Substitutions in an antibody Fv modelled against a bacterial DPH-type MB domain

The target is a bacterial DPH-type MB domain-containing protein, and the sequence used may be one domain of it. The site is an acidic surface where a helical segment lies beside strands and their adjoining loops. All structures and binding effects described here are computed predictions, and none is an experimental measurement.

Target sequence: MNIVYDSDLSDELKPSVEEVIKESITEPCSCGCDEIYVSIQDGNKIDVKCYDCGTSYFELEVEIEEEEIAT

Starting design: VH: QVQLPESGPRLVKPSETLSLTCSVSGESISRRYLKWTWIRQHPGKGLEWIGNIYSSGRTDYSPSLKTRLTISIDTSKNQFYLRLNSATAADTAVYYCARDEGTETYPGIYIYSMDVWGQGTTVTVSS VL: DIVMTQSPLSLPVTPGEPASISCRSSQSLPGGKSFQKLDWYLQKPGQSPQLLIYLVSNRASGVPDRFSGSGSGTYFTLKISRVEAEDVGVYYCMQDNLSPPTFGQGTKVEIK

Here is the predicted structure of the unmutated complex.
């Protein structure tokens, strides 16, 4: 299975996301696609979905980095 | 012991705002790897997730309530809040707050479980 | 939204006998045991819900080992090996693999 990452996803998280996908998604999507799209949503959630049809497999919660408030 | 008493008006008139406070004692509301959650239970029915807030102020809301819902946090008072605008009789329920504690399952990935609950407060929306 | 369907909705039990509650999801809940976010809560009469089982099969702190959880995909089970009088109440399953988190309708366990 090929994994396509959204450009906003941290490189530090990719190994963990790949481990979860490797254990959780063992067959192509019912639409026949074997490519997976991984994107970050709302800054704290990772959506894992079929690249072609967009059907979501699952969501992951990630560590939220605190942002400094500009003065 | 961590405790989460809920408080607020028990009777709310239709169209008014339902407002509740969860007061956290026994730990800092700002502790890392936590989120603070509101759940409700309609009379004679099951549990419904309302939403949660992180110490950062980031929120997740139930899609069915999102347009009327605000969850906020005040770390200096160790409290978080529920506001539900335009109340109707359908909002009559027991409201619970809960601590949703995170466990790191893979580096950077967290799973949360509601391991501490408040005692619940009944809110009736009636004229 | 993922619909969680519990069976049975009412479960009269005799103390000392086993009990089993099922929970079925409208979509497969993928993931290994470290990620499959399926929890069980118990609400005893007059009390708040309490966490019983998390991640399908892990007992929360202080939960007796007569409680066990299992399952994967779309079908999950909570078992009580020997029911005690203190086990009465309403049991809820909950999923949090896909937003929003959703609960089953509950299973009322009571002594017959």
């Amino acid at each position: 299975m090929n994994i396509v990452y959204d450009s906003d996803l941290s490189d530090e998280l990719k190994p963990s996301v790949e481990e979860v996908i490797k254990e959780s998604i063992t067959e192509p999507c019912s639409c026949g696609c074997d490519e997976i799209y991984v994107s970050i949503q709302d800054g704290n959630k990772i959506d894992v979905k079929c690249y072609d049809c967009g059907t979501s497999y699952f969501e992951l919660e990630v560590e939220i980095e605190e942002e400094e408030i500009a003065t | 012991q961590v405790q989460l008493p809920e408080s607020g008006p028990r009777l709310v008139k239709p169209s008014e705002t339902l407002s509740l406070t969860c007061s956290v004692s026994g730990e800092s509301i700002s502790r890392r790897y936590l989120k603070w959650t509101w759940i409700r239970q309609h009379p004679g029915k099951g549990l419904e997730w309302i939403g949660n807030i992180y110490s950062s102020g980031r929120t997740d809301y139930s899609p069915s309530l999102k347009t009327r819902l605000t969850i906020s946090i005040d770390t200096s008072k160790n409290q978080f809040y529920l506001r539900l605008n335009s109340a109707t009789a359908a909002d009559t329920a027991v409201y619970y707050c809960a601590r949703d504690e995170g466990t790191e399952t893979y580096p950077g990935i967290y799973i949360y479980s509601m391991d501490v609950w408040g005692q619940g407060t009944t809110v009736t929306v009636s004229s | 939204d993922i619909v969680m369907t519990q069976s049975p909705l009412s479960l009269p039990v005799t103390p000392g006998e086993p009990a089993s509650i099922s929970c079925r999801s409208s979509q497969s809940l993928p993931g290994g045991k470290s990620f499959q976010k399926l929890d069980w809560y118990l609400q005893k009469p007059g009390q708040s819900p309490q966490l019983l089982i998390y991640l399908v099969s892990n007992r929360a702190s202080g939960v007796p080992d007569r409680f066990s959880g299992s399952g994967s995909g779309t079908y999950f089970t909570l078992k009580i090996s020997r029911v005690e009088a203190e086990d009465v109440g309403v049991y809820y399953c909950m999923q949090d693999n896909l937003s929003p988190p959703t609960f089953g309708q509950g299973t009322k366990v009571e002594i017959k």

Antibody residues are marked HC (heavy chain) or LC (light chain) and numbered sequentially along each chain, without an antibody numbering scheme. Unmarked residues belong to the target. At the start, CDR-H3 spans the helix at Ser16 and Val20 and the backbone of Glu61 and Glu63. CDR-H2 faces Asn44 and Lys45, while the light chain gathers around Phe58. Each candidate is made from, and compared with, the best design so far.

For HC tyrosine 112 to phenylalanine with LC leucine 98 to lysine, computed binding is essentially unaltered. The CDR-H3 ring rests against Glu61 with or without its hydroxyl. In CDR-L3, the lysine leaves Phe58 to lie along Ser56 and Tyr57, hydrogen bonding to the Ser56 backbone, apparently an even trade. Neither substitution is kept.

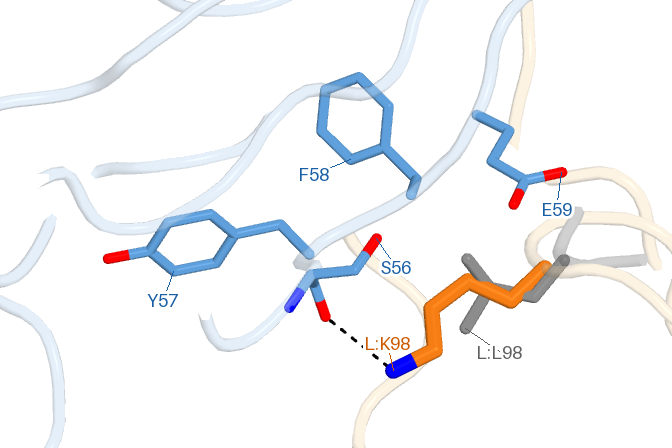
LC leucine 98 to lysine near Ser56, Tyr57 and Phe58, with the old side chain gray, the new one orange and target residues blue. In every panel, a dashed line is a polar contact in that particular model; only those that persist from model to model count as bonds in the text.

After HC serine 56 to glutamate and HC aspartate 60 to asparagine, predicted binding is about the same. In CDR-H2, the glutamate packs against Ile64, which the serine only grazes. The asparagine removes a negative charge near Asp42 but reduces the Lys45 salt bridge to a hydrogen bond, so benefit and cost may cancel. The starting design stands.

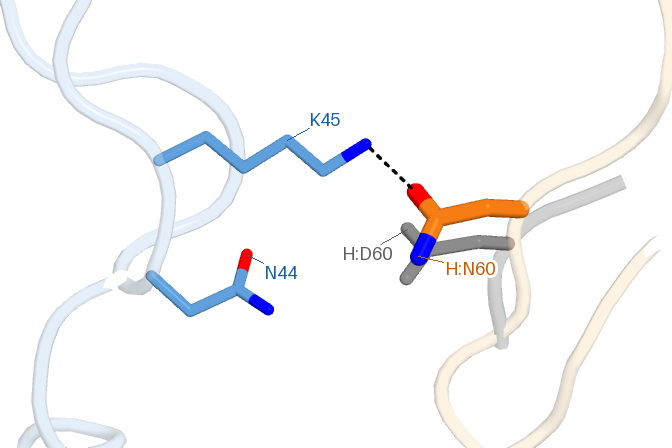
HC aspartate 60 to asparagine, shown with Asn44 and Lys45.

When HC arginine 58 to leucine and LC glycine 31 to methionine are applied, modelled binding persists largely unchanged. The leucine keeps the packing against Asn44 and reaches Ile64, but gives up a hydrogen bond to the Asp42 backbone. In CDR-L1, methionine bonds to Ser24 through its backbone, as glycine does. The pair is set aside.

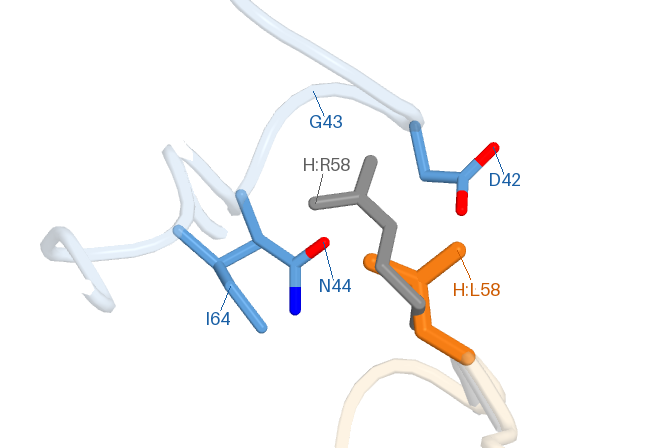
HC arginine 58 to leucine, shown with Asp42, Asn44 and Ile64.

Computation for HC tyrosine 54 to lysine with LC serine 99 to threonine gives tighter binding. The CDR-H2 tyrosine hydrogen bonds to Asn44 and Glu61 and packs against Ile64, whereas the lysine forms salt bridges with Glu61 and Glu63, although HC Arg32 loses its own bridge to Glu63. In CDR-L3, a serine that scarcely reaches Glu59 gives way to a threonine hydrogen bonded to Lys45 and Glu59. Both changes suit this charged surface, and their contributions cannot be separated. This candidate becomes the best design so far.

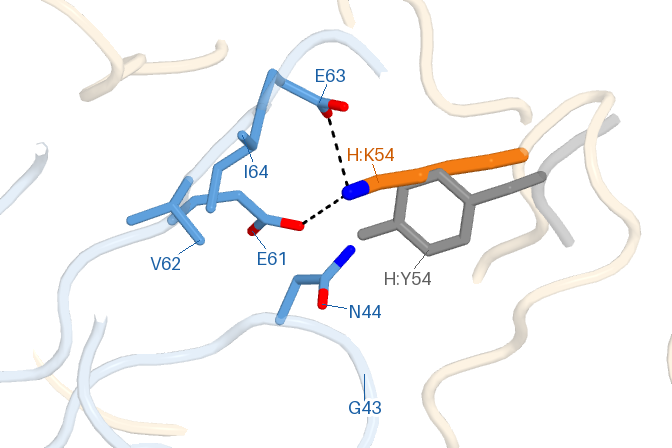
HC tyrosine 54 to lysine, shown with Asn44, Glu61, Glu63 and Ile64.

Predicted binding after LC serine 34 to glycine is about unchanged. The serine's backbone hydrogen bonds to Glu23, while the glycine makes no lasting contact, suggesting that this CDR-L1 bond contributes little. The serine stays.

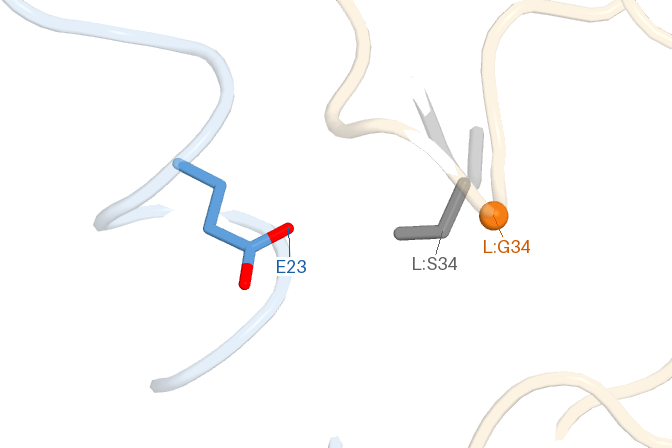
LC serine 34 to glycine, shown with Glu23.

With LC phenylalanine 35 to asparagine, binding is expected to strengthen. The CDR-L1 phenylalanine touches Val20, Phe58 and Leu60, where helix meets strand. Asparagine retains Val20 and Phe58 but not Leu60, and LC Pro30 also leaves Phe58. These losses do not explain the gain, though a shorter side chain may let the loop settle more comfortably. The substitution is carried forward.

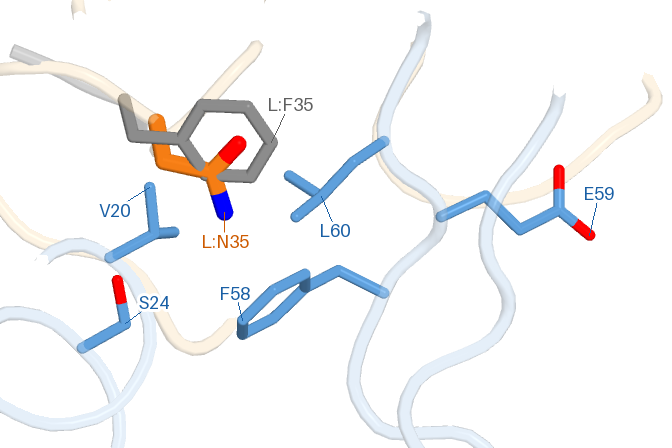
LC phenylalanine 35 to asparagine, shown with Val20, Phe58 and Leu60.

For HC threonine 105 to glutamine with LC asparagine 35 to phenylalanine, computed binding is weaker. Neither residue at HC 105, in CDR-H3, holds a contact with the target. The restored ring meets Val20 and Leu60 in place of Val20 and Phe58. Given the preceding result, the ring is the likelier cause, and the pair is dropped.

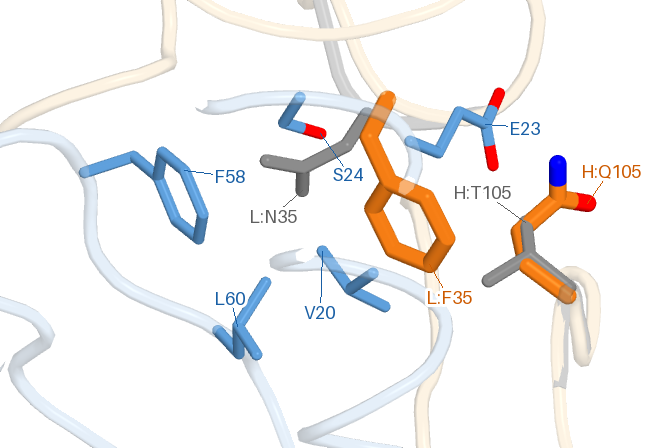
LC asparagine 35 to phenylalanine and HC threonine 105 to glutamine, shown with Val20, Phe58 and Leu60.

After LC asparagine 35 to valine and LC leucine 98 to lysine, predicted binding stays about level. Valine keeps Phe58 and exchanges Val20 for Ser24. The lysine also keeps Phe58, leaving Glu59 to bond with the Ser56 backbone, while LC Ser34 loses its bonds to Glu23. The tolerance of valine suggests that compactness matters more than polarity at LC 35. Neither substitution is adopted.

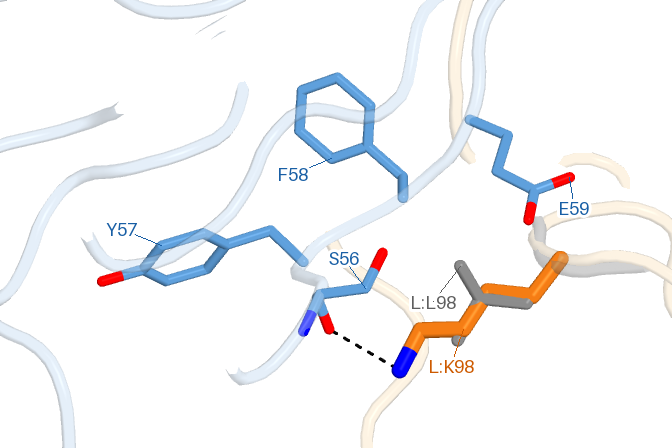
LC leucine 98 to lysine, shown with Ser56, Phe58 and Glu59.

When LC proline 30 to serine and LC asparagine 35 to phenylalanine are applied, binding is expected to weaken. The serine lies against Phe58, whereas the proline rests on Tyr57. The phenylalanine again takes up Leu60 at the expense of Phe58, and LC Asn97 loses its Phe58 packing. The bulky ring may unsettle its neighbours, although the serine could contribute. Both are discarded.

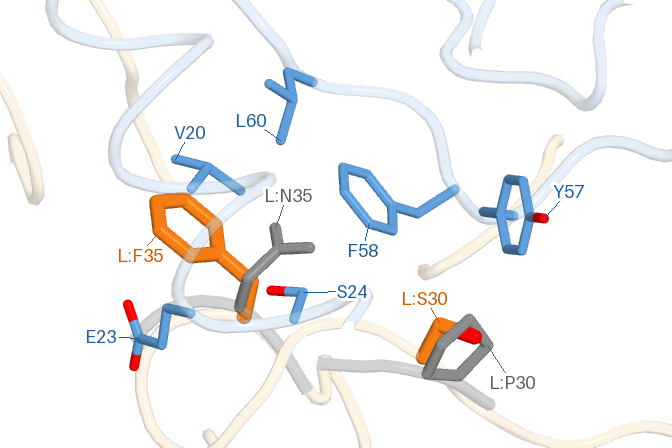
LC proline 30 to serine and LC asparagine 35 to phenylalanine, shown with Val20, Tyr57, Phe58 and Leu60.

Computation for LC asparagine 35 to phenylalanine with LC leucine 98 to lysine gives weaker binding. Here the ring reaches Val20, Phe58 and Leu60, and the lysine again trades Glu59 for the Ser56 backbone. LC Asn97 loses its Phe58 packing, and LC Ser34 its side-chain bond to Glu23. Since the same lysine is tolerated alongside valine, the ring is probably responsible, despite its wider contact. The pair is not retained.

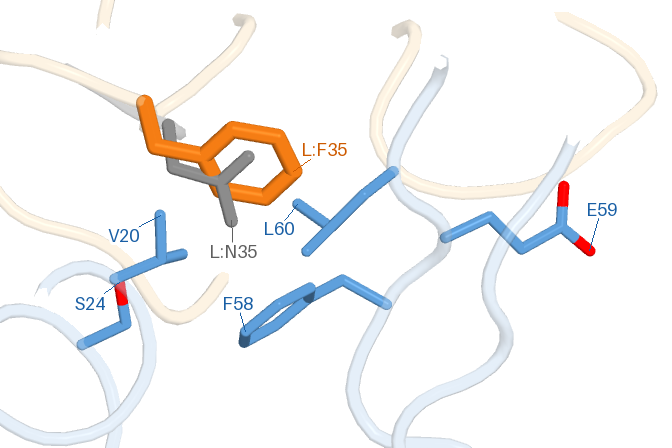
LC asparagine 35 to phenylalanine, shown with Val20, Phe58 and Leu60.

Predicted binding after LC glycine 32 to aspartate is reduced. The glycine's backbone hydrogen bonds to Ser24. Aspartate loses that bond and places a carboxylate near Glu23, while LC Ser34 loses its backbone bond to that glutamate. Charge repulsion probably pushes this part of CDR-L1 off the helix, and the glycine stays.

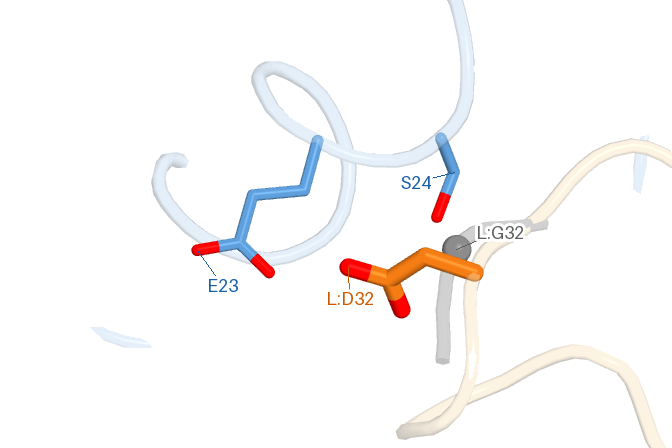
LC glycine 32 to aspartate, shown with Glu23 and Ser24.

With HC glycine 108 to tyrosine and LC lysine 37 to arginine, binding is expected to strengthen. In CDR-H3, the tyrosine preserves the backbone pairing with Glu63 and lays a ring against Glu12 and Leu13, helical surface that glycine cannot reach. In CDR-L1, the arginine hydrogen bonds to the Glu59 backbone, where the lysine has no stable contact. HC Lys54 also gains a bond to Asn44, and LC Gln27 one to the Ser56 backbone. Either substitution could account for the gain, and both are carried forward.

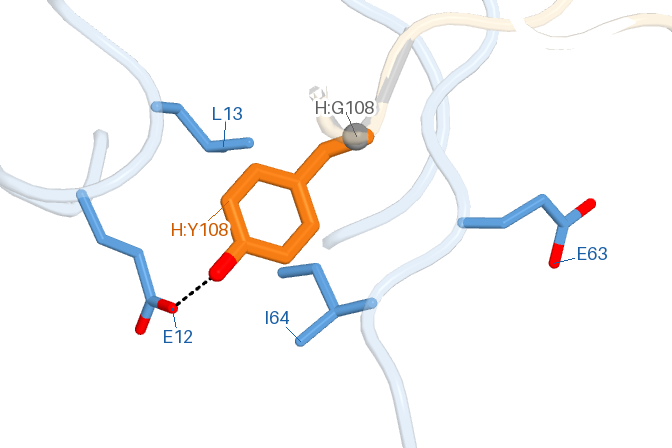
HC glycine 108 to tyrosine, shown with Glu12, Leu13 and Glu63.

For HC arginine 58 to serine with LC glycine 31 to asparagine, computed binding is essentially unaltered. The short serine lets go of Asp42 and Asn44. The asparagine keeps the backbone bond to Ser24, packs against that residue and hydrogen bonds to Thr26. The effects may offset each other, or both positions may simply be permissive, as the earlier leucine and methionine suggest. Neither is kept.

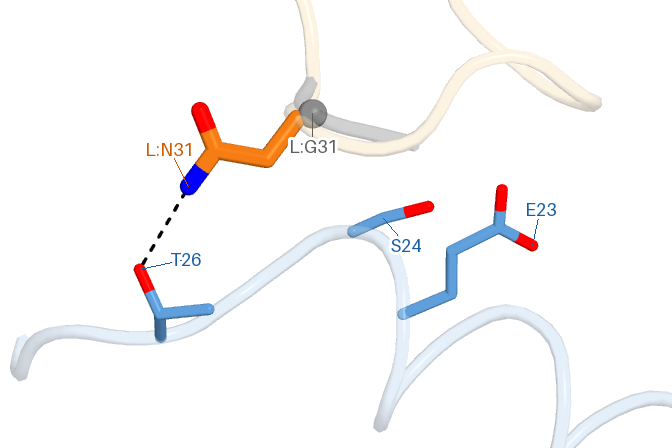
LC glycine 31 to asparagine, shown with Ser24 and Thr26.

After LC asparagine 35 to glutamine, predicted binding is reduced. Both amides touch Val20 and Phe58, but glutamine lacks the hydrogen bond that asparagine now makes to Ser24. Because valine is tolerated without that bond, the extra length may matter more, in keeping with the phenylalanine results. Asparagine stays.

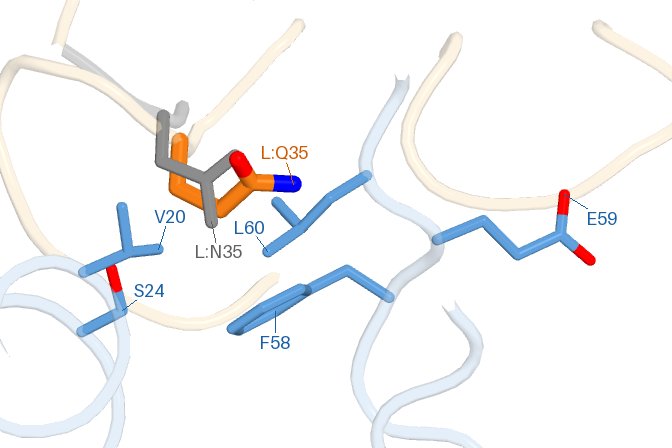
LC asparagine 35 to glutamine, shown with Val20, Ser24 and Phe58.

When HC tyrosine 108 to lysine and LC threonine 99 to histidine are applied, binding is expected to weaken. The lysine preserves the contacts with Glu12, Leu13 and the Glu63 backbone, and adds a salt bridge to Glu12. The histidine forfeits the hydrogen bonds to Lys45 and Glu59, only brushing the latter. That loss is the more plausible cause, although neither substitution is tested alone. Both are dropped.

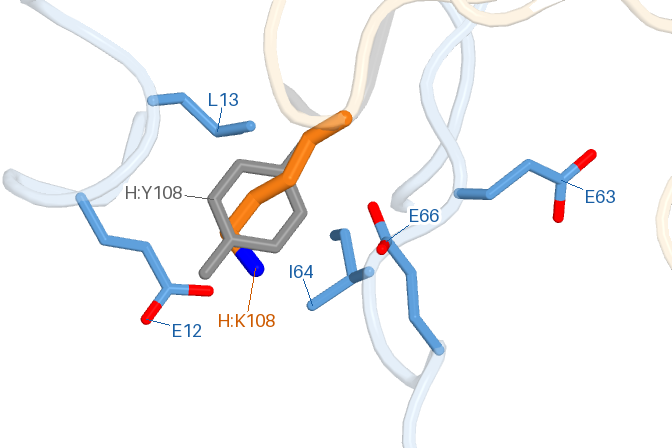
HC tyrosine 108 to lysine, shown with Glu12, Leu13 and Glu63.

The best design overall carries HC Lys54 and Tyr108 with LC Asn35, Arg37 and Thr99. It is predicted to bind far better than the start, and its interface is modelled with confidence.

Final design: VH: QVQLPESGPRLVKPSETLSLTCSVSGESISRRYLKWTWIRQHPGKGLEWIGNIKSSGRTDYSPSLKTRLTISIDTSKNQFYLRLNSATAADTAVYYCARDEGTETYPYIYIYSMDVWGQGTTVTVSS VL: DIVMTQSPLSLPVTPGEPASISCRSSQSLPGGKSNQRLDWYLQKPGQSPQLLIYLVSNRASGVPDRFSGSGSGTYFTLKISRVEAEDVGVYYCMQDNLTPPTFGQGTKVEIK

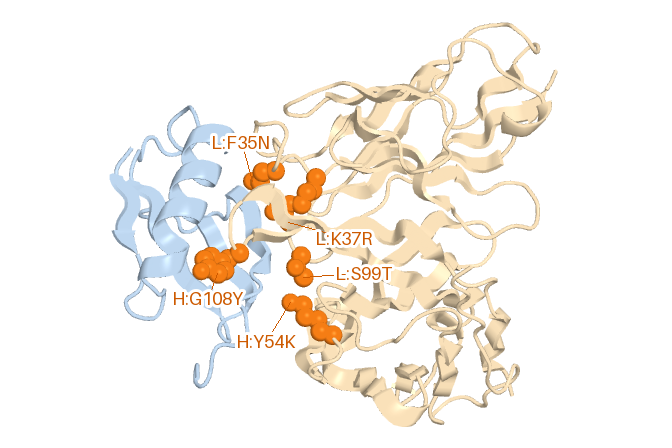
The final complex, with the target pale blue, the binder pale orange and side chains that differ from the start as orange spheres.

Against this target, the predictions favor a binder that follows the backbone from Glu59 to Glu63, through LC Asn97 and HC Tyr108 and Tyr110, while meeting Glu61 and Glu63 with positive charge from HC Lys35 and Lys54. On the helix and neighbouring strand, they favor aromatic and aliphatic cover from HC Tyr106, Tyr108 and Ile109. Near Glu59, they favor a small hydrogen-bonding threonine at LC 99 and a long arginine at LC 37, although these, like HC Lys54 and Tyr108, are supported only by paired substitutions. The clearest preference is for a compact residue such as asparagine at LC 35, beside Val20 and Phe58. HC 58 and LC 31, 34 and 98 appear tolerant. The predictions disfavor phenylalanine or glutamine at LC 35, an acidic residue at LC 32 facing Glu23, and probably a bulky ring at LC 99.